# A nanobody against a Gemmatimonadota DUF4160 protein

The starting design is a nanobody that sits across a helical face and neighbouring loops of a DUF4160 domain-containing protein from Gemmatimonadota. All structures and binding effects here come from prediction, not from experiments at the bench.

Target, possibly a single domain: MAVWKQIIAGCEVKIHNVDHRPPHCHAVVVGRDLRIDLRTLEVLNPPPKQLPPPLLRGLAECQAELLGAWDRVKVVPSGSSPGVW

Starting nanobody: EVQLVESGGGLVQPGGSLRLSCAASGRTSGKFTAGWFRQAPGQEREFVALIILSDGITDYSDSAKGRFTISRDNAKNTVYLQMNSLKPEDTGVYFCAALFLDGLPEYYWGQGTQVTVSS

Predicted structure:
């Protein structure tokens, strides 16, 4: 489940309602699920760290909204099962 | 063509204050975000503060809230970090970073300025 979801640069981008620090979103890019840091806009995993430019632009343009949405996430310790909710 | 230069670091006693500056040269157009990060020896770089320059919205790490303030001076193309109530755990190299969007998105990082909080 997601507190925030949009299509950006043709990619579905979501913020899960239960997740771990740091603040991040998920994007599916060419079948790969990327975890993207909401403060640096760099890929946490999997490599490579840099986003495709159109996606980076779209995320940057929404960065305030994305950070605001993260305030609604139930943050759990690392090693917990995200998405239980 | 964009250069970021940090200044204002130094040695300060616990409880003291410092004001860091990040001066940008080059293009001044386009929507961008600027921020401060820090790295202590043997630690990963950590987020401190950011400002979204189009609307002035800010975000802070838990350790920075209530003690640090990020701000900007558009006329000087400069971003500041006012650091108050400094603690030894604030010691590290402070980096300025900025994302520019007025063409291909490009990230720039400064070389860093040392902050040492020690009695």
């Amino acid at each position: 489940m997601a507190v925030w979801k949009q299509i950006i640069a043709g990619c579905e981008v979501k913020i899960h309602n239960v997740d771990h620090r740091p603040p991040h979103c998920h994007a599916v890019v060419v079948g790969r699920d990327l975890r993207i840091d909401l403060r640096t806009l760099e890929v946490l995993n999997p490599p490579p760290k840099q986003l495709p430019p159109p996606l980076l632009r779209g995320l940057a343009e929404c960065q305030a909204e994305l950070l605001g949405a993260w305030d609604r996430v139930k943050v759990v310790p690392s090693g917990s099962s995200p998405g239980v909710w | 063509e964009v250069q970021l230069v940090e200044s204002g670091g130094g040695l300060v006693q616990p409880g003291g204050s410092l004001r860091l500056s990040c001066a940008a040269s080059g293009r001044t157009s386009g929507k961008f975000t600027a921020g401060w990060f820090r790295q202590a020896p043997g630690q990963e770089r950590e987020f401190v503060a950011l400002i979204i320059l189009s609307d002035g919205i800010t975000d802070y790490s838990d350790s920075a809230k209530g003690r640090f303030t990020i701000s900007r001076d558009n006329a000087k193309n400069t971003v500041y970090l006012q650091m108050n109530s400094l603690k030894p755990e604030d010691t590290g190299v402070y980096f300025c970073a900025a994302l520019f969007l007025d063409g291909l998105p490009e990230y720039y990082w400064g070389q860093g300025t040392q902050v040492t909080v020690s009695s």

Numbering runs sequentially along each chain rather than following an antibody scheme.

On the helical face, the binder's T33 hydrogen-bonds to target Q63, while CDR2 residues L50, I52 and I57 cover Q63, A64 and L67. CDR3 lies over target P53, L56, R57 and A60. At the loops, binder F37, F47 and Y107 meet target R39 and T40, and binder D59 and D62 form salt bridges with R39 and R21, respectively.

## CDR2 and CDR3 across the site

Trial 1 swaps I52H and Y107Q into the binder, and is expected to reduce affinity sharply. I52 lay against target Q63 and A64, while Y107 rested on T40 and hydrogen-bonded to its backbone. The more polar variant cannot be placed reliably, and either swap could be responsible.

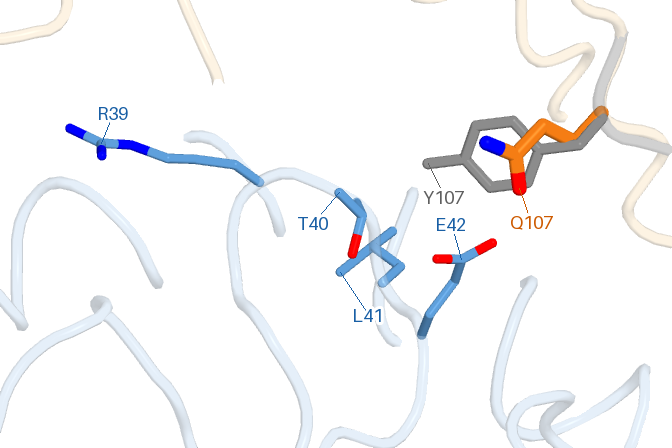
Y107Q laid onto the earlier pose near R39, T40 and L41, with the old side chain gray, the new one orange and target residues blue. Each close-up shows one of several predicted models, with close polar atoms joined by dashes; the description keeps to bonds found in a majority of the models.

With I52V and L101R, trial 2 is far less likely to bind, by the model. L101 touched target A60 and made a backbone hydrogen bond to R57. No dependable pose emerges; an arginine beside R57 might be repelled, though the shortened residue 52 may also matter.

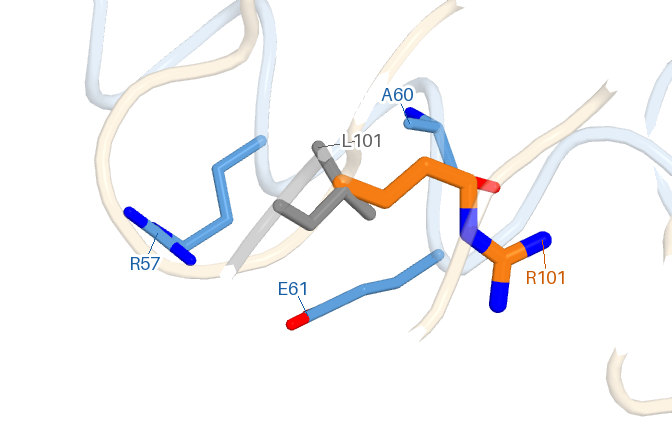
L101R laid onto the earlier pose near target R57, A60 and E61.

Trial 3, L104V with Y107D, brings a large expected drop in affinity. L104 only grazed target P53 and R57, so removing the ring from T40 is the likelier cause, but the pose is too uncertain to confirm it.

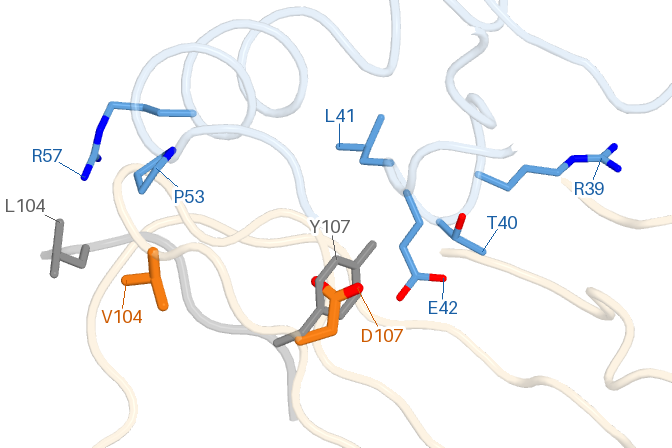
Y107D and L104V laid onto the earlier pose near target T40, E42, P53 and R57.

In trial 4, L104Q and P105L leave the design much less likely to bind, by the model. P105 nestled against target P53, L56 and R57, and its ring probably also shapes CDR3. The variant finds no convincing placement, so the starting design remains the running best.

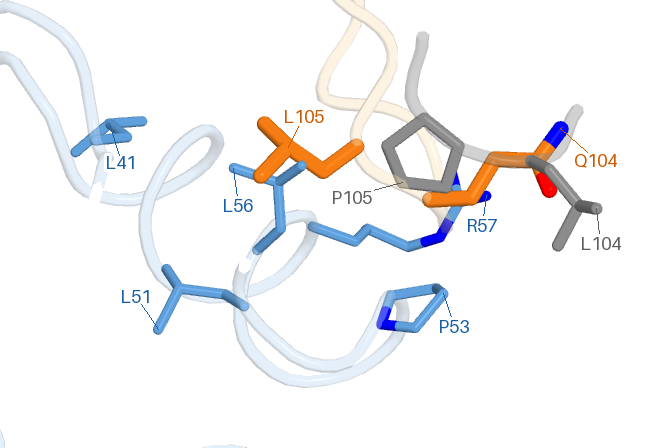
P105L and L104Q laid onto the earlier pose near target P53, L56 and R57.

## Around the target's A60 and A64

Trial 5 combines D55S and I57V, and is expected to enhance affinity. Residue 55 still just brushes target A64, and valine keeps isoleucine's contact with it. The contacts do not explain the gain, but both swaps enter the running best.

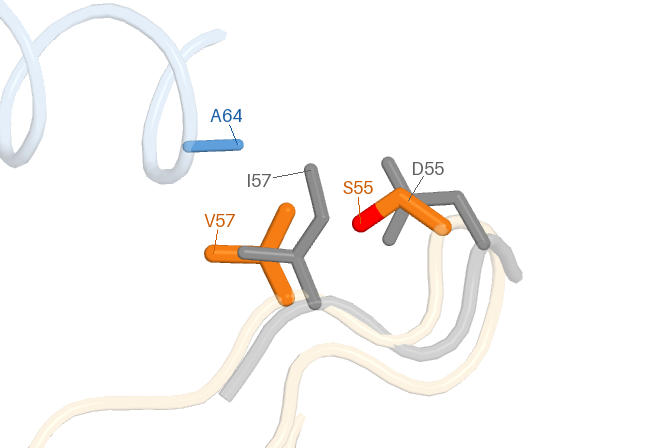
I57V and D55S beside target A64.

F32L and V57R make trial 6 less likely to bind, by the model. The new arginine keeps A64, reaches target L67, hydrogen-bonds to its backbone and forms a salt bridge with D71. Leucine at 32 keeps target A60 but loses E61. Added contacts do not guarantee a better prediction, and neither swap can be singled out.

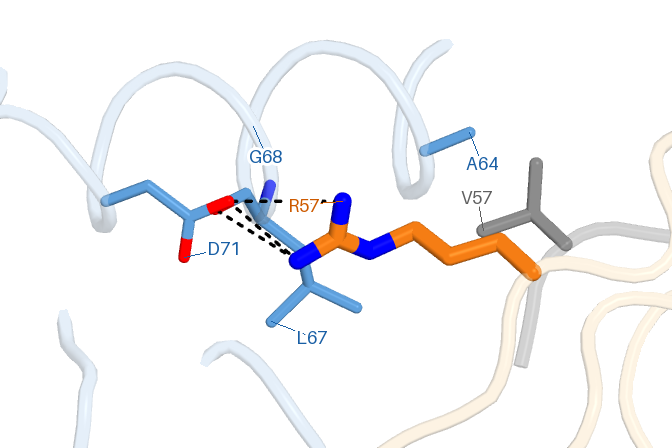
V57R near target A64, L67 and D71.

Trial 7 tests L101P alone, which is expected to reduce affinity. Proline still touches target A60, but the backbone bond to R57 disappears, and binder F32 loses A60 and E61. The rigid ring may bend CDR3 away from R57 and disturb its neighbours.

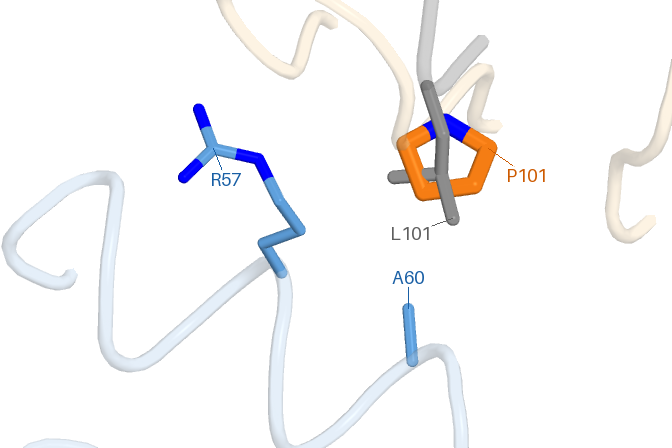
L101P beside target R57 and A60.

For trial 8, I52T with L101D, the model finds binding far less likely. Both swaps put polar groups where hydrocarbon met the target's alanines, A64 and A60. Burying such groups is costly, a plausible explanation in the absence of a trustworthy pose.

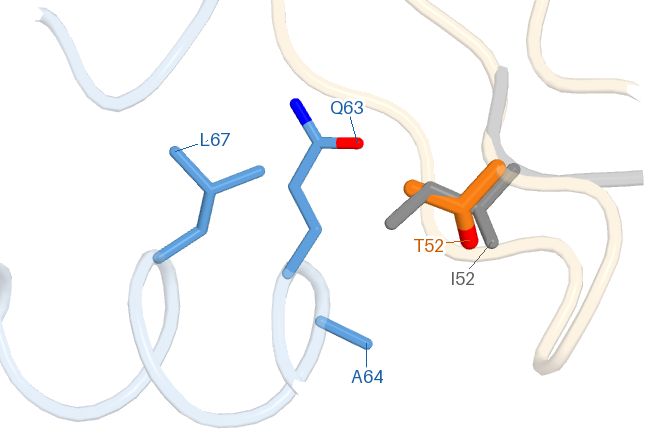
I52T laid onto the earlier pose near target Q63, A64 and L67.

Trial 9 pairs L50V with L101R, and expected affinity falls steeply. L50 spanned target R39 and L67, a gap valine may be too short to fill. The complex is again uncertain, and L101R, shared with trial 2, is equally suspect.

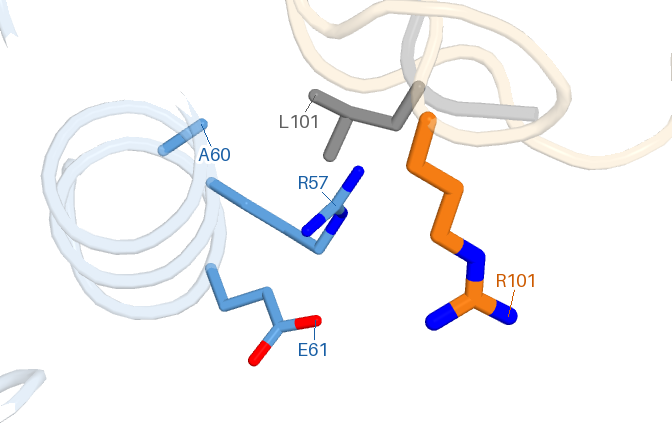
L101R near target R57, A60 and E61.

## The T40 loop and the helical face

Trial 10 introduces I52V and Y107A, and is less likely to bind, by the model. Valine only skims target Q63 and A64, alanine gives up both the packing and the hydrogen bond at T40, and binder L99 leaves target L56. The smaller side chains seem to underfill both patches.

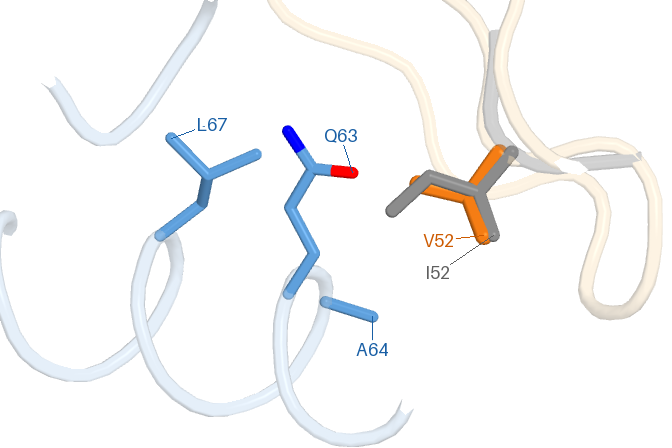
I52V near target Q63, A64 and L67.

In trial 11, Y107W alone is expected to enhance affinity. Tryptophan, like tyrosine, rests on target T40 and hydrogen-bonds to its backbone, and its broader ring may cover the loop better. Binder L99 loses L56 here too, so that contact looks dispensable. W107 joins the running best.

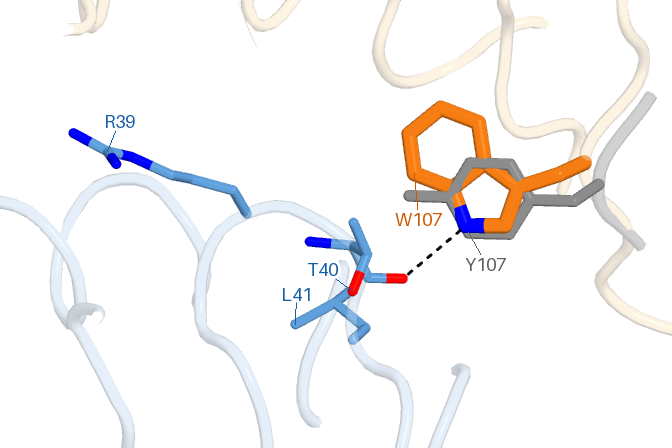
Y107W beside target R39, T40 and L41.

With F32A and E106G, trial 12 is more likely to bind, by the model. Residue 32 lets go of target A60 and E61, while residue 106, previously out of contact, grazes L56. Binder L101 now lies against target R57, as G103 loses its backbone bond to R57 and L104 leaves P53. Extra room or flexibility may let CDR3 resettle; both swaps are carried forward, with neither tested alone.

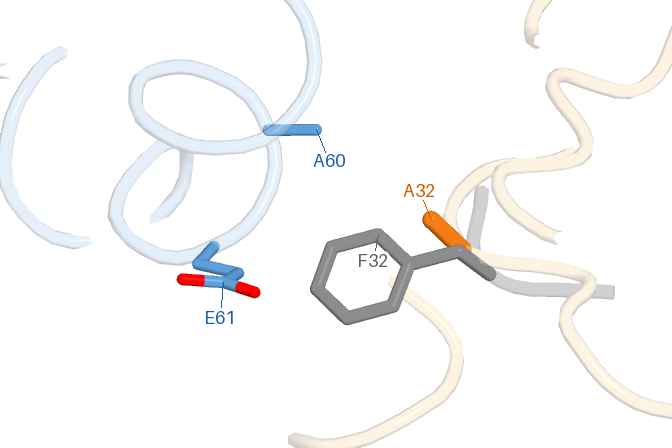
F32A near target A60 and E61.

Trial 13, L50Y with L101D, is expected to reduce affinity greatly, and yields no reliable pose. Tyrosine may crowd the space between target R39 and L67. Aspartate might seem a partner for R57, but it removes the nonpolar surface that leucine laid against R57 and A60.

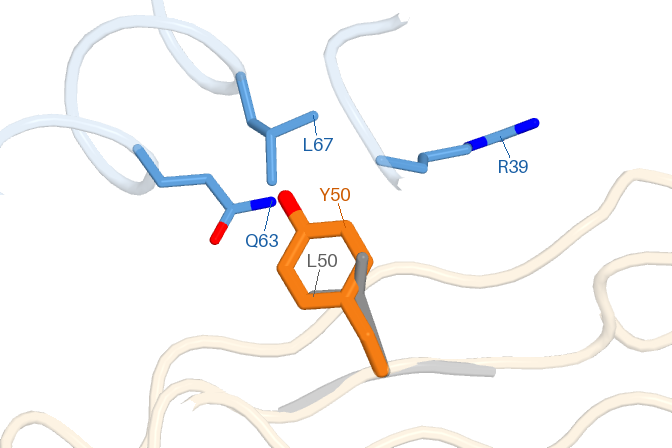
L50Y laid onto the earlier pose near target R39, Q63 and L67.

## CDR1 and the interface rim

K31I and D102S leave expected affinity essentially unchanged in trial 14. Neither position holds a lasting contact with the target, before or after. Binder L99 gains target A60 and G103 regains its bond to R57, without evident benefit, so the running best stands.

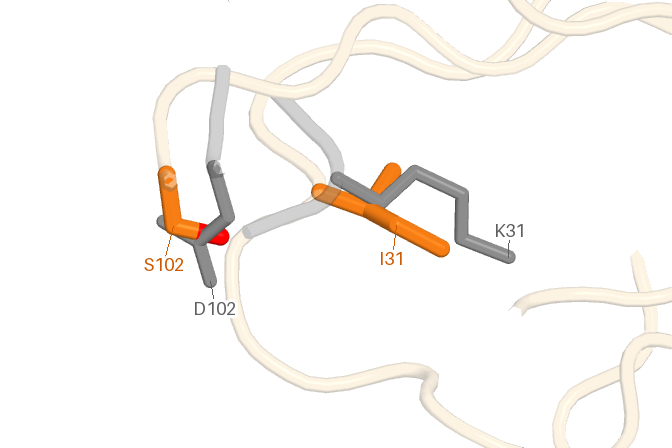
K31I and D102S, with no target residue close enough to be drawn.

Trial 15 brings in G30S and L104N, and is less likely to bind, by the model. Neither position engages the target consistently in either design, but binder L101 loses R57. An indirect change in loop shape may be responsible.

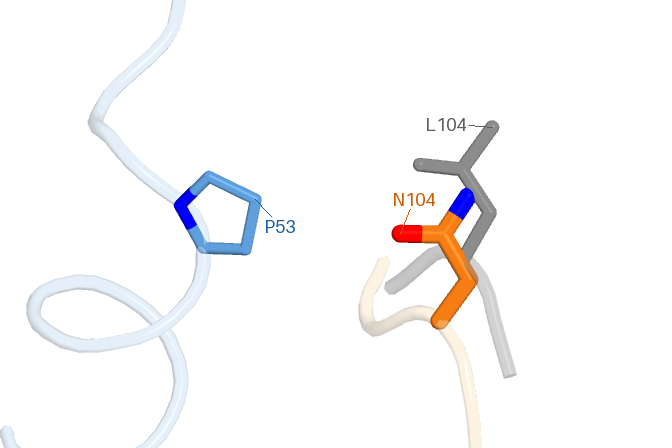
L104N near target P53.

T33H, the only swap in trial 16, is expected to cut affinity severely. Threonine hydrogen-bonded to target Q63, and with histidine the model cannot settle on a placement. The larger ring probably lacks the room or geometry to replace that bond.

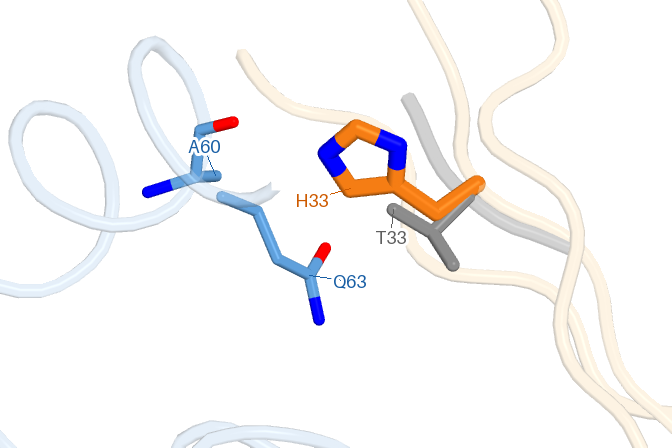
T33H laid onto the earlier pose near target A60 and Q63.

## CDR3 along P53, L56 and R57

In trial 17, I52L and P105Q make binding far less likely, by the model. Leucine preserves the contacts with target Q63 and A64. Glutamine, however, trades proline's close fit on P53 and L56 for glancing contact with P53 and R57, and binder L101 loses R57. This points toward P105Q without isolating it.

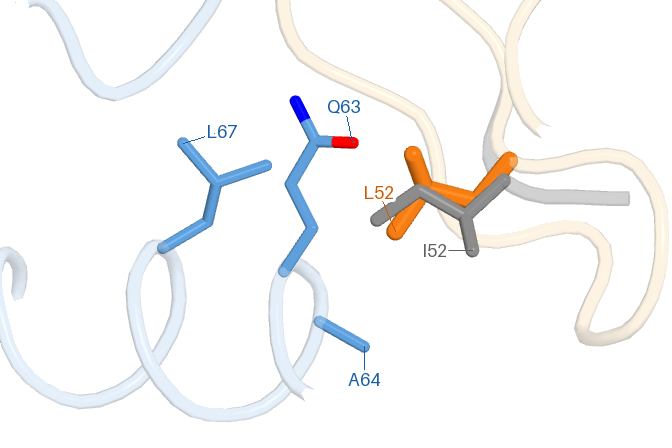
I52L beside target Q63, A64 and L67.

Trial 18 makes the swaps L101V and P105G, which are expected to reduce affinity. Valine keeps target A60 but exchanges R57 for E61, and glycine leaves P53 and only brushes L56. Binder L99 picks up target L41, apparently too little to offset a looser fit against the helix.

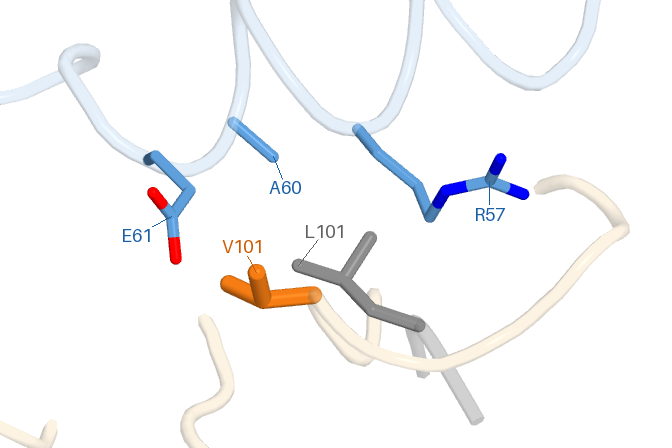
L101V near target R57, A60 and E61.

## What this target wants

The overall best is the trial 12 design, carrying F32A, D55S, I57V, E106G and Y107W. By the model it is far more likely to bind than the starting design, though its interface is predicted with only moderate confidence.

Final nanobody: EVQLVESGGGLVQPGGSLRLSCAASGRTSGKATAGWFRQAPGQEREFVALIILSSGVTDYSDSAKGRFTISRDNAKNTVYLQMNSLKPEDTGVYFCAALFLDGLPGWYWGQGTQVTVSS

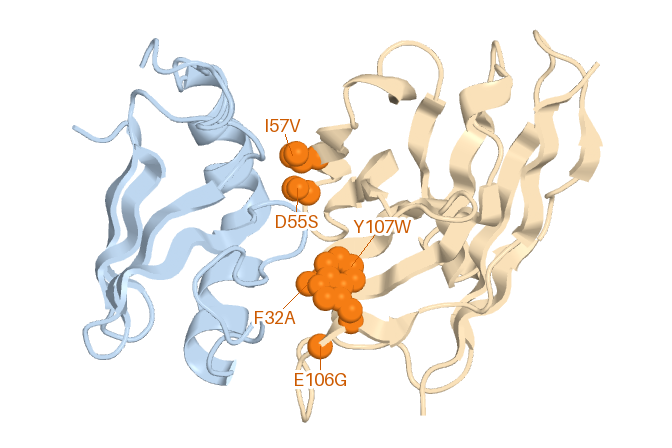
The whole final complex, with the target pale blue, the binder pale orange and side chains that differ from the start as orange spheres.

At the target's loops, the predictions favor a large aromatic at binder position 107 that can hydrogen-bond to the T40 backbone, with tryptophan ahead of tyrosine. Binder F37 and F47 add cover over T40 and R39, and D59 and D62 pair with R39 and R21, though these were never varied.

On the helical face, they favor a small hydrogen-bonding T33 facing Q63, and well-fitted nonpolar side chains elsewhere: L50 between R39 and L67, I52 and V57 at A64, L101 against R57 and A60, and P105 on P53 and L56. Binder positions 31 and 102 appear tolerant.

The predictions argue against histidine at 33 and proline at 101. On the less direct evidence of paired swaps, they also disfavor charge at 101, polar residues at 52, resizing L50, replacing P105 and removing the aromatic ring at 107.